Design review of a minibinder against a Sphingomonadales acyl-CoA thioesterase

Target sequence: MSEAFTRTFTATPDHIDELGHVNNAVWVQWIQDVAVSHWNAVARPEDRDAYIWVVLRHEIDYRGNIGTGERAHGTTFIPGEPKGARFDRRVEFHDDGGKLLVSALTTWAMLDRETLRPQRVRAEIAAPFFSHTGRE

Starting binder: MEEIIRQAVREVRRRYPDARLLRTLGNEEISRYRDGDDPYVSERLFYVAIFRIGDRLLIIYLDEDGRLVAEQLIR

Folding the sequences together gives this model.
């Protein structure tokens, strides 16, 4: 299991549906945004230049919601090892009080940036997700 | 499927007039590059369309009806 990465999102009126809550499409976008932020924060520069990630599948559990001006604290981690080009990721959103709002298991595929074909996730590509607290 | 992609191209070009469609991907094509005999294959097909916008990439995820589900803009 990787180290967790966090990113906070604030609901704006543009995110809100007729029920006064963040609509489900926005949650999907935030799930993807926090995952991409994690990659951009920890991946080696050469890997960011060489590879991109696309989603194959989302499994989302909507437990709660928020309204305008409220915050969702996204936490993401990698629960296991990659399988070929696939890499599973968990994302959880909590409000300011620590209540779970949304949780997801997302299957990502790594593509070569130039050919756009799936590529095996090698151990050195995955390694930055699993603790990089070295004294450099 | 082609009409869904043509619609997506028109909608992307409203925001990014110079967008070029580079590739579309289905779940089956991505599954061909799995390592090992992992039985997990996504049963829900997103149509994935990848565009070039200048020196950036835009990835668009569409449901079976062609509705935008999500997007990624990559530098």
């Amino acid at each position: 299991m990787s180290e967790a990465f966090t990113r906070t999102f604030t609901a704006t009126p543009d995110h809100i549906d007729e029920l006064g809550h963040v609509n489900n499409a926005v949650w999907v976008q935030w799930i993807q945004d926090v995952a991409v932020s994690h990659w951009n924060a920890v991946a080696r520069p050469e890997d960011r230049d060489a590879y991109i990630w696309v989603v194959l599948r989302h499994e989302i559990d909507y437990r709660g919601n928020i309204g305008t001006g409220e915050r969702a604290h996204g936490t993401t981690f990698i629960p296991g090892e990659p399988k070929g080009a696939r890499f599973d990721r968990r994302v959880e959103f909590h409000d300011d009080g620590g209540k779970l709002l949304v949780s997801a298991l997302t299957t990502w595929a790594m593509l070569d940036r130039e050919t756009l074909r799936p590529q095996r996730v090698r151990a050195e590509i995955a390694a930055p997700f699993f603790s990089h607290t070295g004294r450099e | 499927m082609e009409e869904i992609i043509r619609q997506a191209v028109r909608e992307v070009r409203r925001r990014y007039p110079d967008a070029r469609l580079l590739r579309t991907l289905g779940n089956e094509e991505i599954s061909r590059y799995r390592d090992g005999d992992d039985p997990y294959v996504s049963e829900r097909l997103f149509y994935v369309a990848i565009f070039r916008i200048g020196d950036r990439l835009l990835i668009i995820y569409l449901d079976e009806d062609g509705r935008l589900v999500a997007e990624q803009l990559i530098r």

Every structure and every effect on binding described here is a computed prediction rather than a measurement.

Candidate 1. The predicted binding change for Y to F at position 61 with E to Y at position 71 is a decrease from the parent sequence, meaning the best binder so far. Binder Y61 lies against target V54 and V55 and hydrogen-bonds to the V55 backbone, while binder E71 reaches target Q29 through its own backbone. The candidate cannot be placed reliably on the target. Losing the tyrosine hydroxyl is a plausible cause, but neither edit is tested alone.

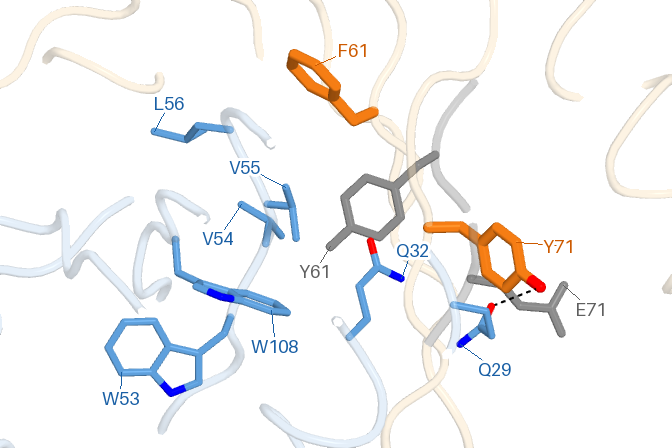
Y to F at position 61 and E to Y at position 71 near target Q29 and V55, with old side chains gray, new ones orange and target residues blue. Throughout, dashed lines are the polar contacts of just the one model drawn; some don't hold up in repeat predictions, and the text doesn't count them.

Candidate 2. The variant with Q to M at position 72 and I to K at position 74 is expected to bind more weakly than the parent sequence. Binder Q72 hydrogen-bonds to target Q32 and the W53 backbone, and binder I74 touches target I52. Methionine lacks the amide and lysine brings charge to a hydrophobic contact, so either could be responsible. The new arrangement is uncertain.

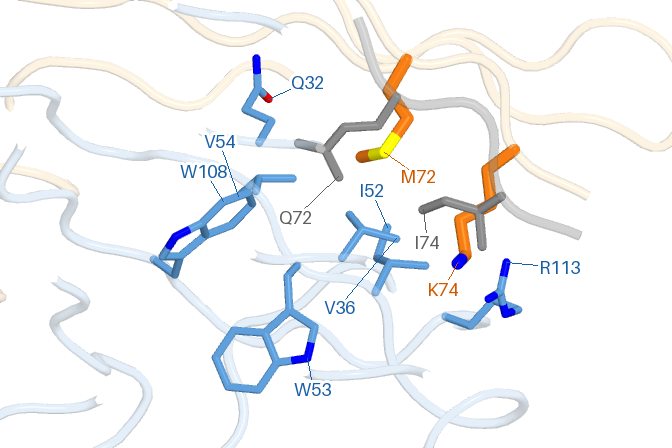
Q to M at position 72 and I to K at position 74, near target Q32, I52 and W53.

Candidate 3. The computed verdict on I to Y at position 50 is reduced binding. I50, on the binder's second strand, rests against target L116. No dependable complex emerges with tyrosine, whose ring may be too bulky for this aliphatic contact.

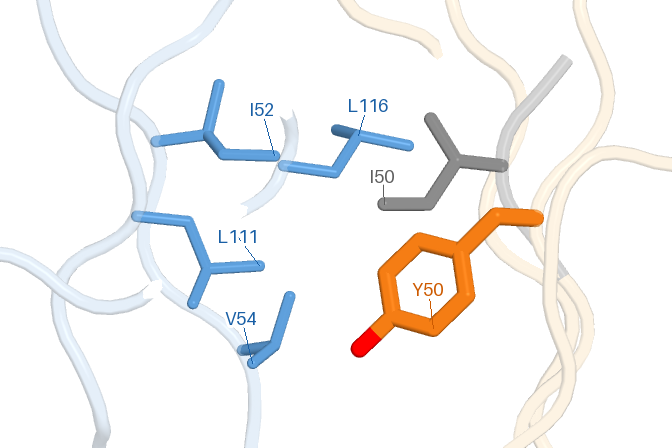
I to Y at position 50, near target L111 and L116.

Candidate 4. The predicted change for I to R at position 59 is a large decrease in binding. I59, on the binder's third strand, meets target V54. The candidate has no trustworthy placement, probably because this hydrophobic spot cannot satisfy a strongly polar side chain.

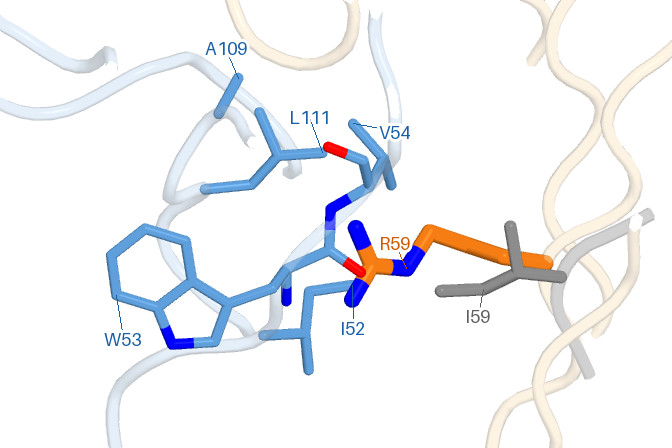
I to R at position 59, overlaid on the parent's pose near target V54.

Candidate 5. The variant with I to W at position 50 and V to Y at position 69 is expected to show weaker binding than the parent sequence. Binder I50 meets target L116, whereas V69, on the binder's fourth strand, only grazes target A25 and V28. Either larger ring could crowd the interface, though the new contacts are unresolved.

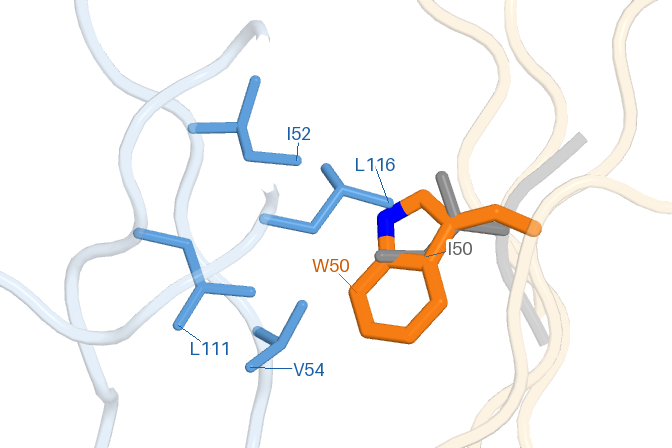
I to W at position 50, near target V54 and L116.

Candidate 6. The modelled verdict on R to H at position 23 is essentially unchanged binding, so the edit is not kept. On the binder's first strand, histidine still touches target L116 but loses arginine's hydrogen bond to that residue's backbone. It also removes a positive charge near target R117, which may offset the loss.

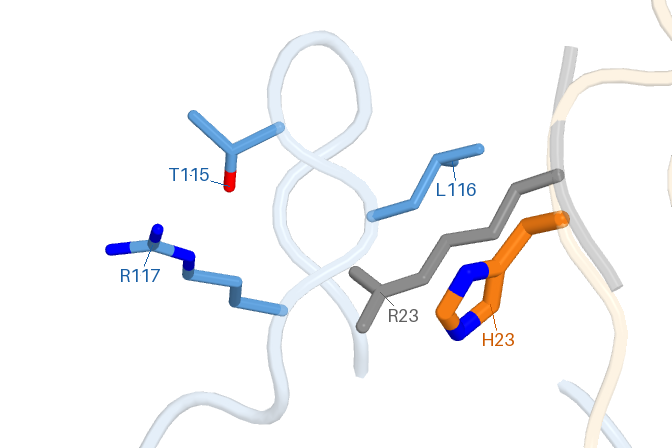
R to H at position 23, near target L116 and R117.

Candidate 7. The predicted binding change for E to R at position 71 with Q to T at position 72 is negligible. Binder position 71 keeps its backbone bond to target Q29 despite the charge reversal. Threonine trades contacts with target Q32, W53 and W108 for contact with V36, and binder Y61 now leans on target Q32. These gains and losses may balance, and the parent sequence stays.

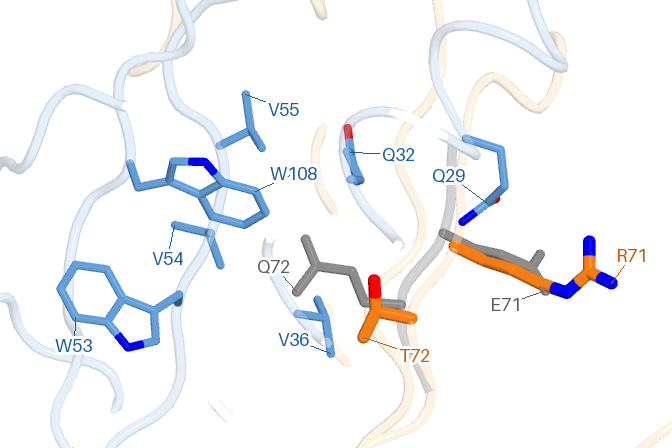
E to R at position 71 and Q to T at position 72, near target Q29, Q32 and V36.

Candidate 8. The variant with I to Y at position 50 and I to N at position 59 is expected to bind far more weakly than the parent sequence. The isoleucines facing target L116 and V54 are both replaced, and no reliable complex results. Alongside candidate 4, this suggests that position 59 disfavors even uncharged polar groups, although asparagine is not tested alone.

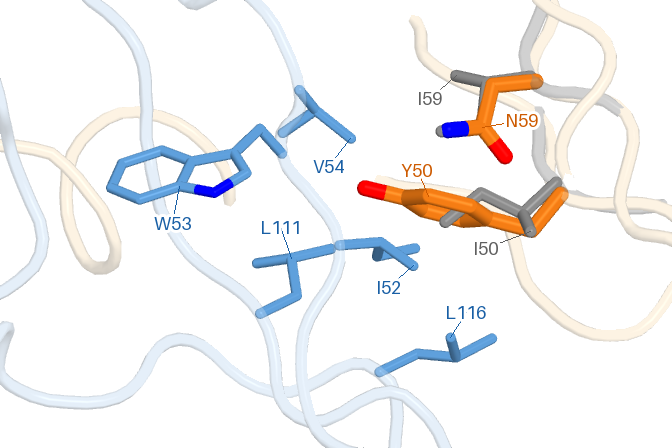
I to Y at position 50 and I to N at position 59, overlaid on the parent's pose near target V54 and L116.

Candidate 9. The computed verdict on Q to H at position 72 is about the same binding, leaving the parent sequence in place. Histidine preserves the hydrogen bond to target Q32 and lies along the target helix at Q32, D33 and V36. That may compensate for leaving target W53 and W108.

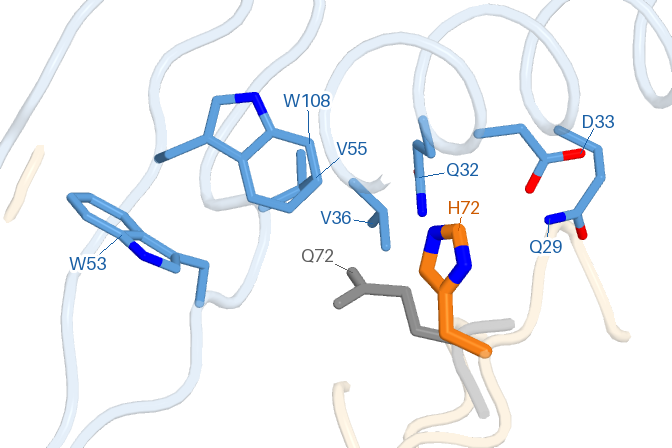
Q to H at position 72, near target Q32, D33 and V36.

Candidate 10. The predicted binding change for L to E at position 57 with A to S at position 70 is a decrease. Binder L57 covers target I52, while binder A70 brushes target V28, Q29 and Q32. A carboxylate beside I52 seems the likelier problem, but the edits come together and the candidate's placement is doubtful.

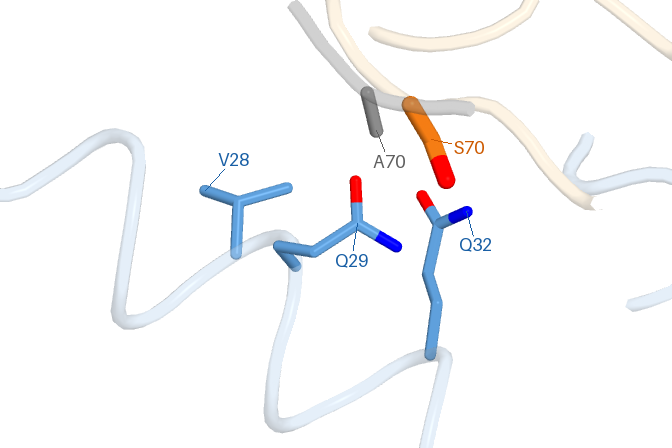
A to S at position 70, overlaid on the parent's pose near target V28, Q29 and Q32.

Candidate 11. The variant with Q to E at position 72 is expected to bind on par with the parent sequence and is not adopted. Glutamate still hydrogen-bonds to target Q32 and touches W108. Lacking an amide donor, it loses the bond to the target's W53 backbone, which again appears dispensable.

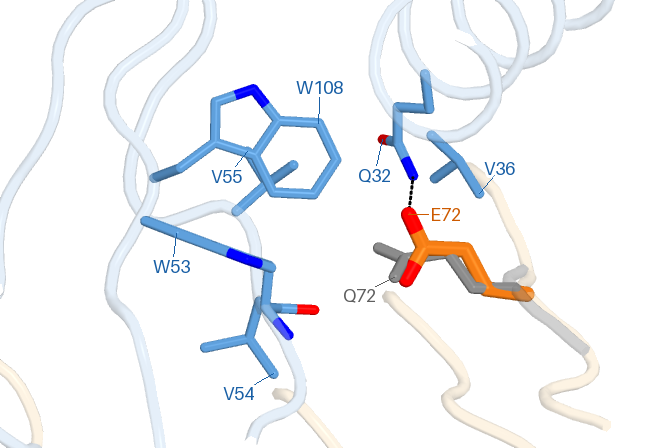
Q to E at position 72, near target Q32, W53 and W108.

Candidate 12. The modelled verdict on I to F at position 50 with Q to V at position 72 is reduced binding. The contacts cannot be read with confidence. Another ring facing target L116 fits the earlier losses at binder position 50, but valine also removes the polar group facing target Q32.

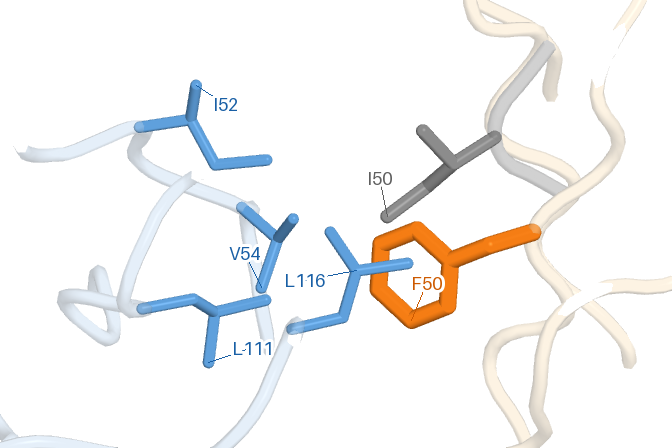
I to F at position 50, near target L111 and L116.

Candidate 13. The predicted binding change for Q to G at position 72 is a decrease. Glycine has no side chain to reach target Q32, W53 or W108, and it may loosen the binder's fourth strand. With no well-defined complex, both explanations remain tentative.

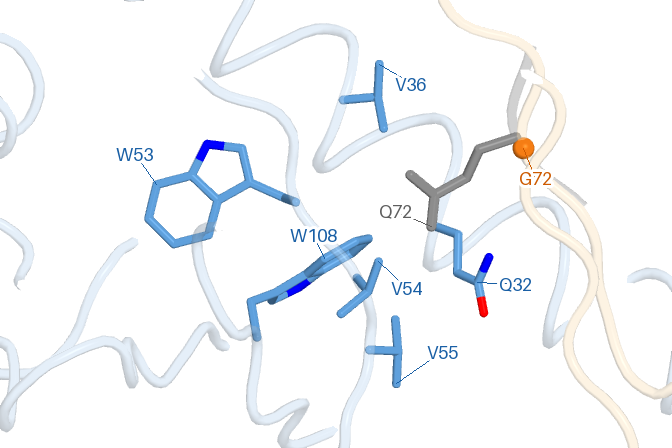
Q to G at position 72, near target Q32, W53 and W108.

Candidate 14. The variant with N to A at position 27 is expected to bind more strongly than the parent sequence, and replaces it. Asparagine, on the binder's first strand, only skims target L56, and alanine makes no consistent target contact. The contacts do not explain this gain.

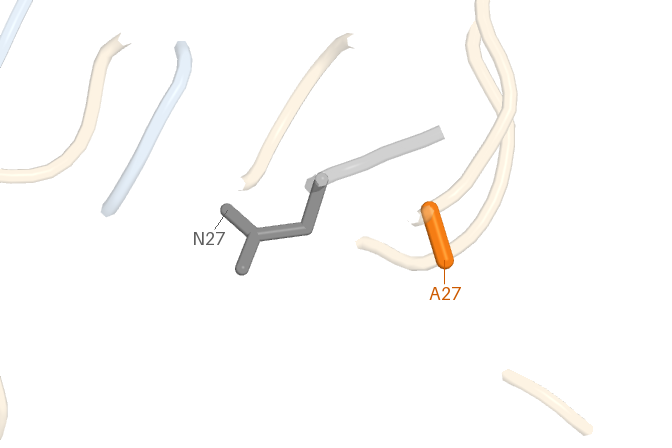
N to A at position 27, with the old binder overlaid on the new pose.

Candidate 15. The computed verdict on G to H at position 26 with E to T at position 28 is greatly improved binding, and both edits are carried forward. Neither old residue contacts the target steadily. Now the binder shifts: its T28 pairs backbone to backbone with target L56 and H58 and hydrogen-bonds to R57, while its H26 grazes target L56. Binder A27 gains contact with target L56, and binder E29 with target H58 and I60. In exchange, binder I30 leaves target L56, and binder Q72 loses its bonds to target Q32 and W53. Threonine favors strands and replacing glycine restrains the backbone, so either edit could promote the pairing.

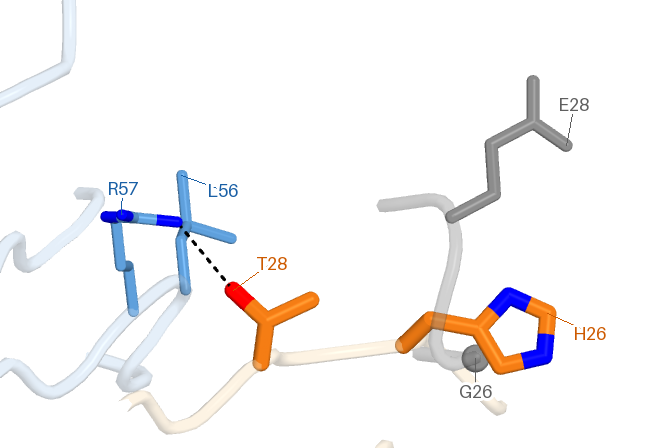
G to H at position 26 and E to T at position 28 near target L56 and R57, with the old binder overlaid on the new pose.

Candidate 16. The predicted change for Y to I at position 33 is a large decrease in binding, so tyrosine stays. Binder Y33 hydrogen-bonds to target N24 and rests against Y62, whereas isoleucine just reaches target I60. Binder L25 also loses target V54, and binder T28 its bonds to target R57 and H58, although binder Q72 regains its original contacts. The ring and hydroxyl probably anchor the paired strand.

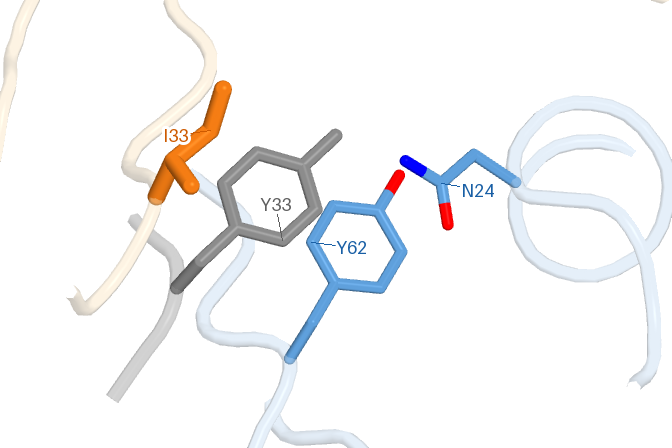
Y to I at position 33, near target N24 and Y62.

Candidate 17. The variant with R to Y at position 34 and F to L at position 46 is expected to bind more strongly than the parent sequence, and both edits are kept. Tyrosine retains the backbone pairing with target Y62 and lies against D61 and R63, giving up a salt bridge to D61 but removing a like charge beside R63. Binder position 46 grazes target H58 before and after. Target E59 gains contact with binder I30 and a salt bridge with binder R32, while binder E29 and D35 leave target I60 and R63, respectively. Relief of repulsion may explain the gain, but neither edit is isolated.

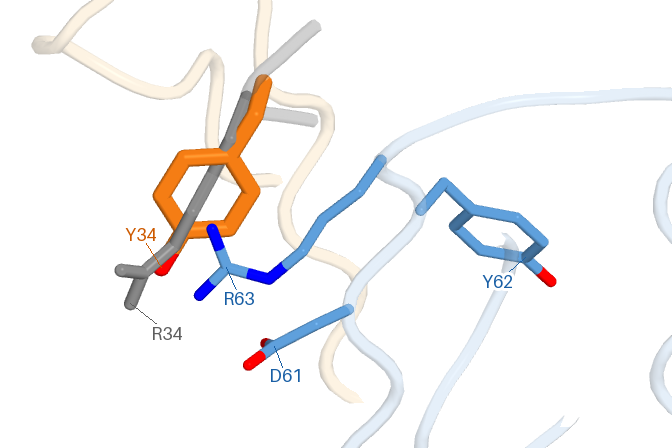
R to Y at position 34, near target D61, Y62 and R63.

Candidate 17 is the best design overall, carrying H26, A27, T28, Y34 and L46. Its interface is modelled with confidence, and its predicted binding is far better than that of the starting binder.

Final binder: MEEIIRQAVREVRRRYPDARLLRTLHATEISRYYDGDDPYVSERLLYVAIFRIGDRLLIIYLDEDGRLVAEQLIR

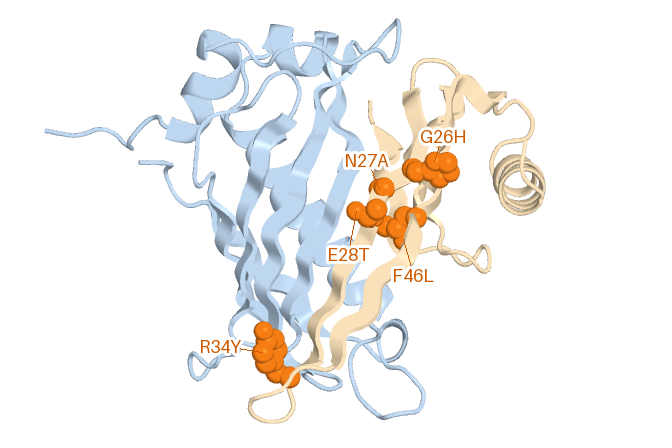
The final complex, with the target pale blue, the binder pale orange and side chains that differ from the start as orange spheres.

The predictions favor a binder whose first strand pairs with the target backbone from L56 to Y62, here through binder T28, I30, R32 and Y34. Along that strand, they support tyrosine at position 33 for target N24 and Y62. A positive residue at position 32 complements target E59 and D61, and a neutral aromatic at position 34 appears to suit target R63.

They also favor aliphatic side chains at binder positions 50 and 59, and probably 57 and 74, near the hydrophobic target residues I52, V54 and L116. Binder Y61 seems worth keeping for its bond to target V55. Binder position 72 accepts several polar side chains, at least in the starting pose. The edits to avoid are aromatic rings at position 50, charged or polar groups at 59, glycine at 72 and trading the tyrosine at 33 for isoleucine.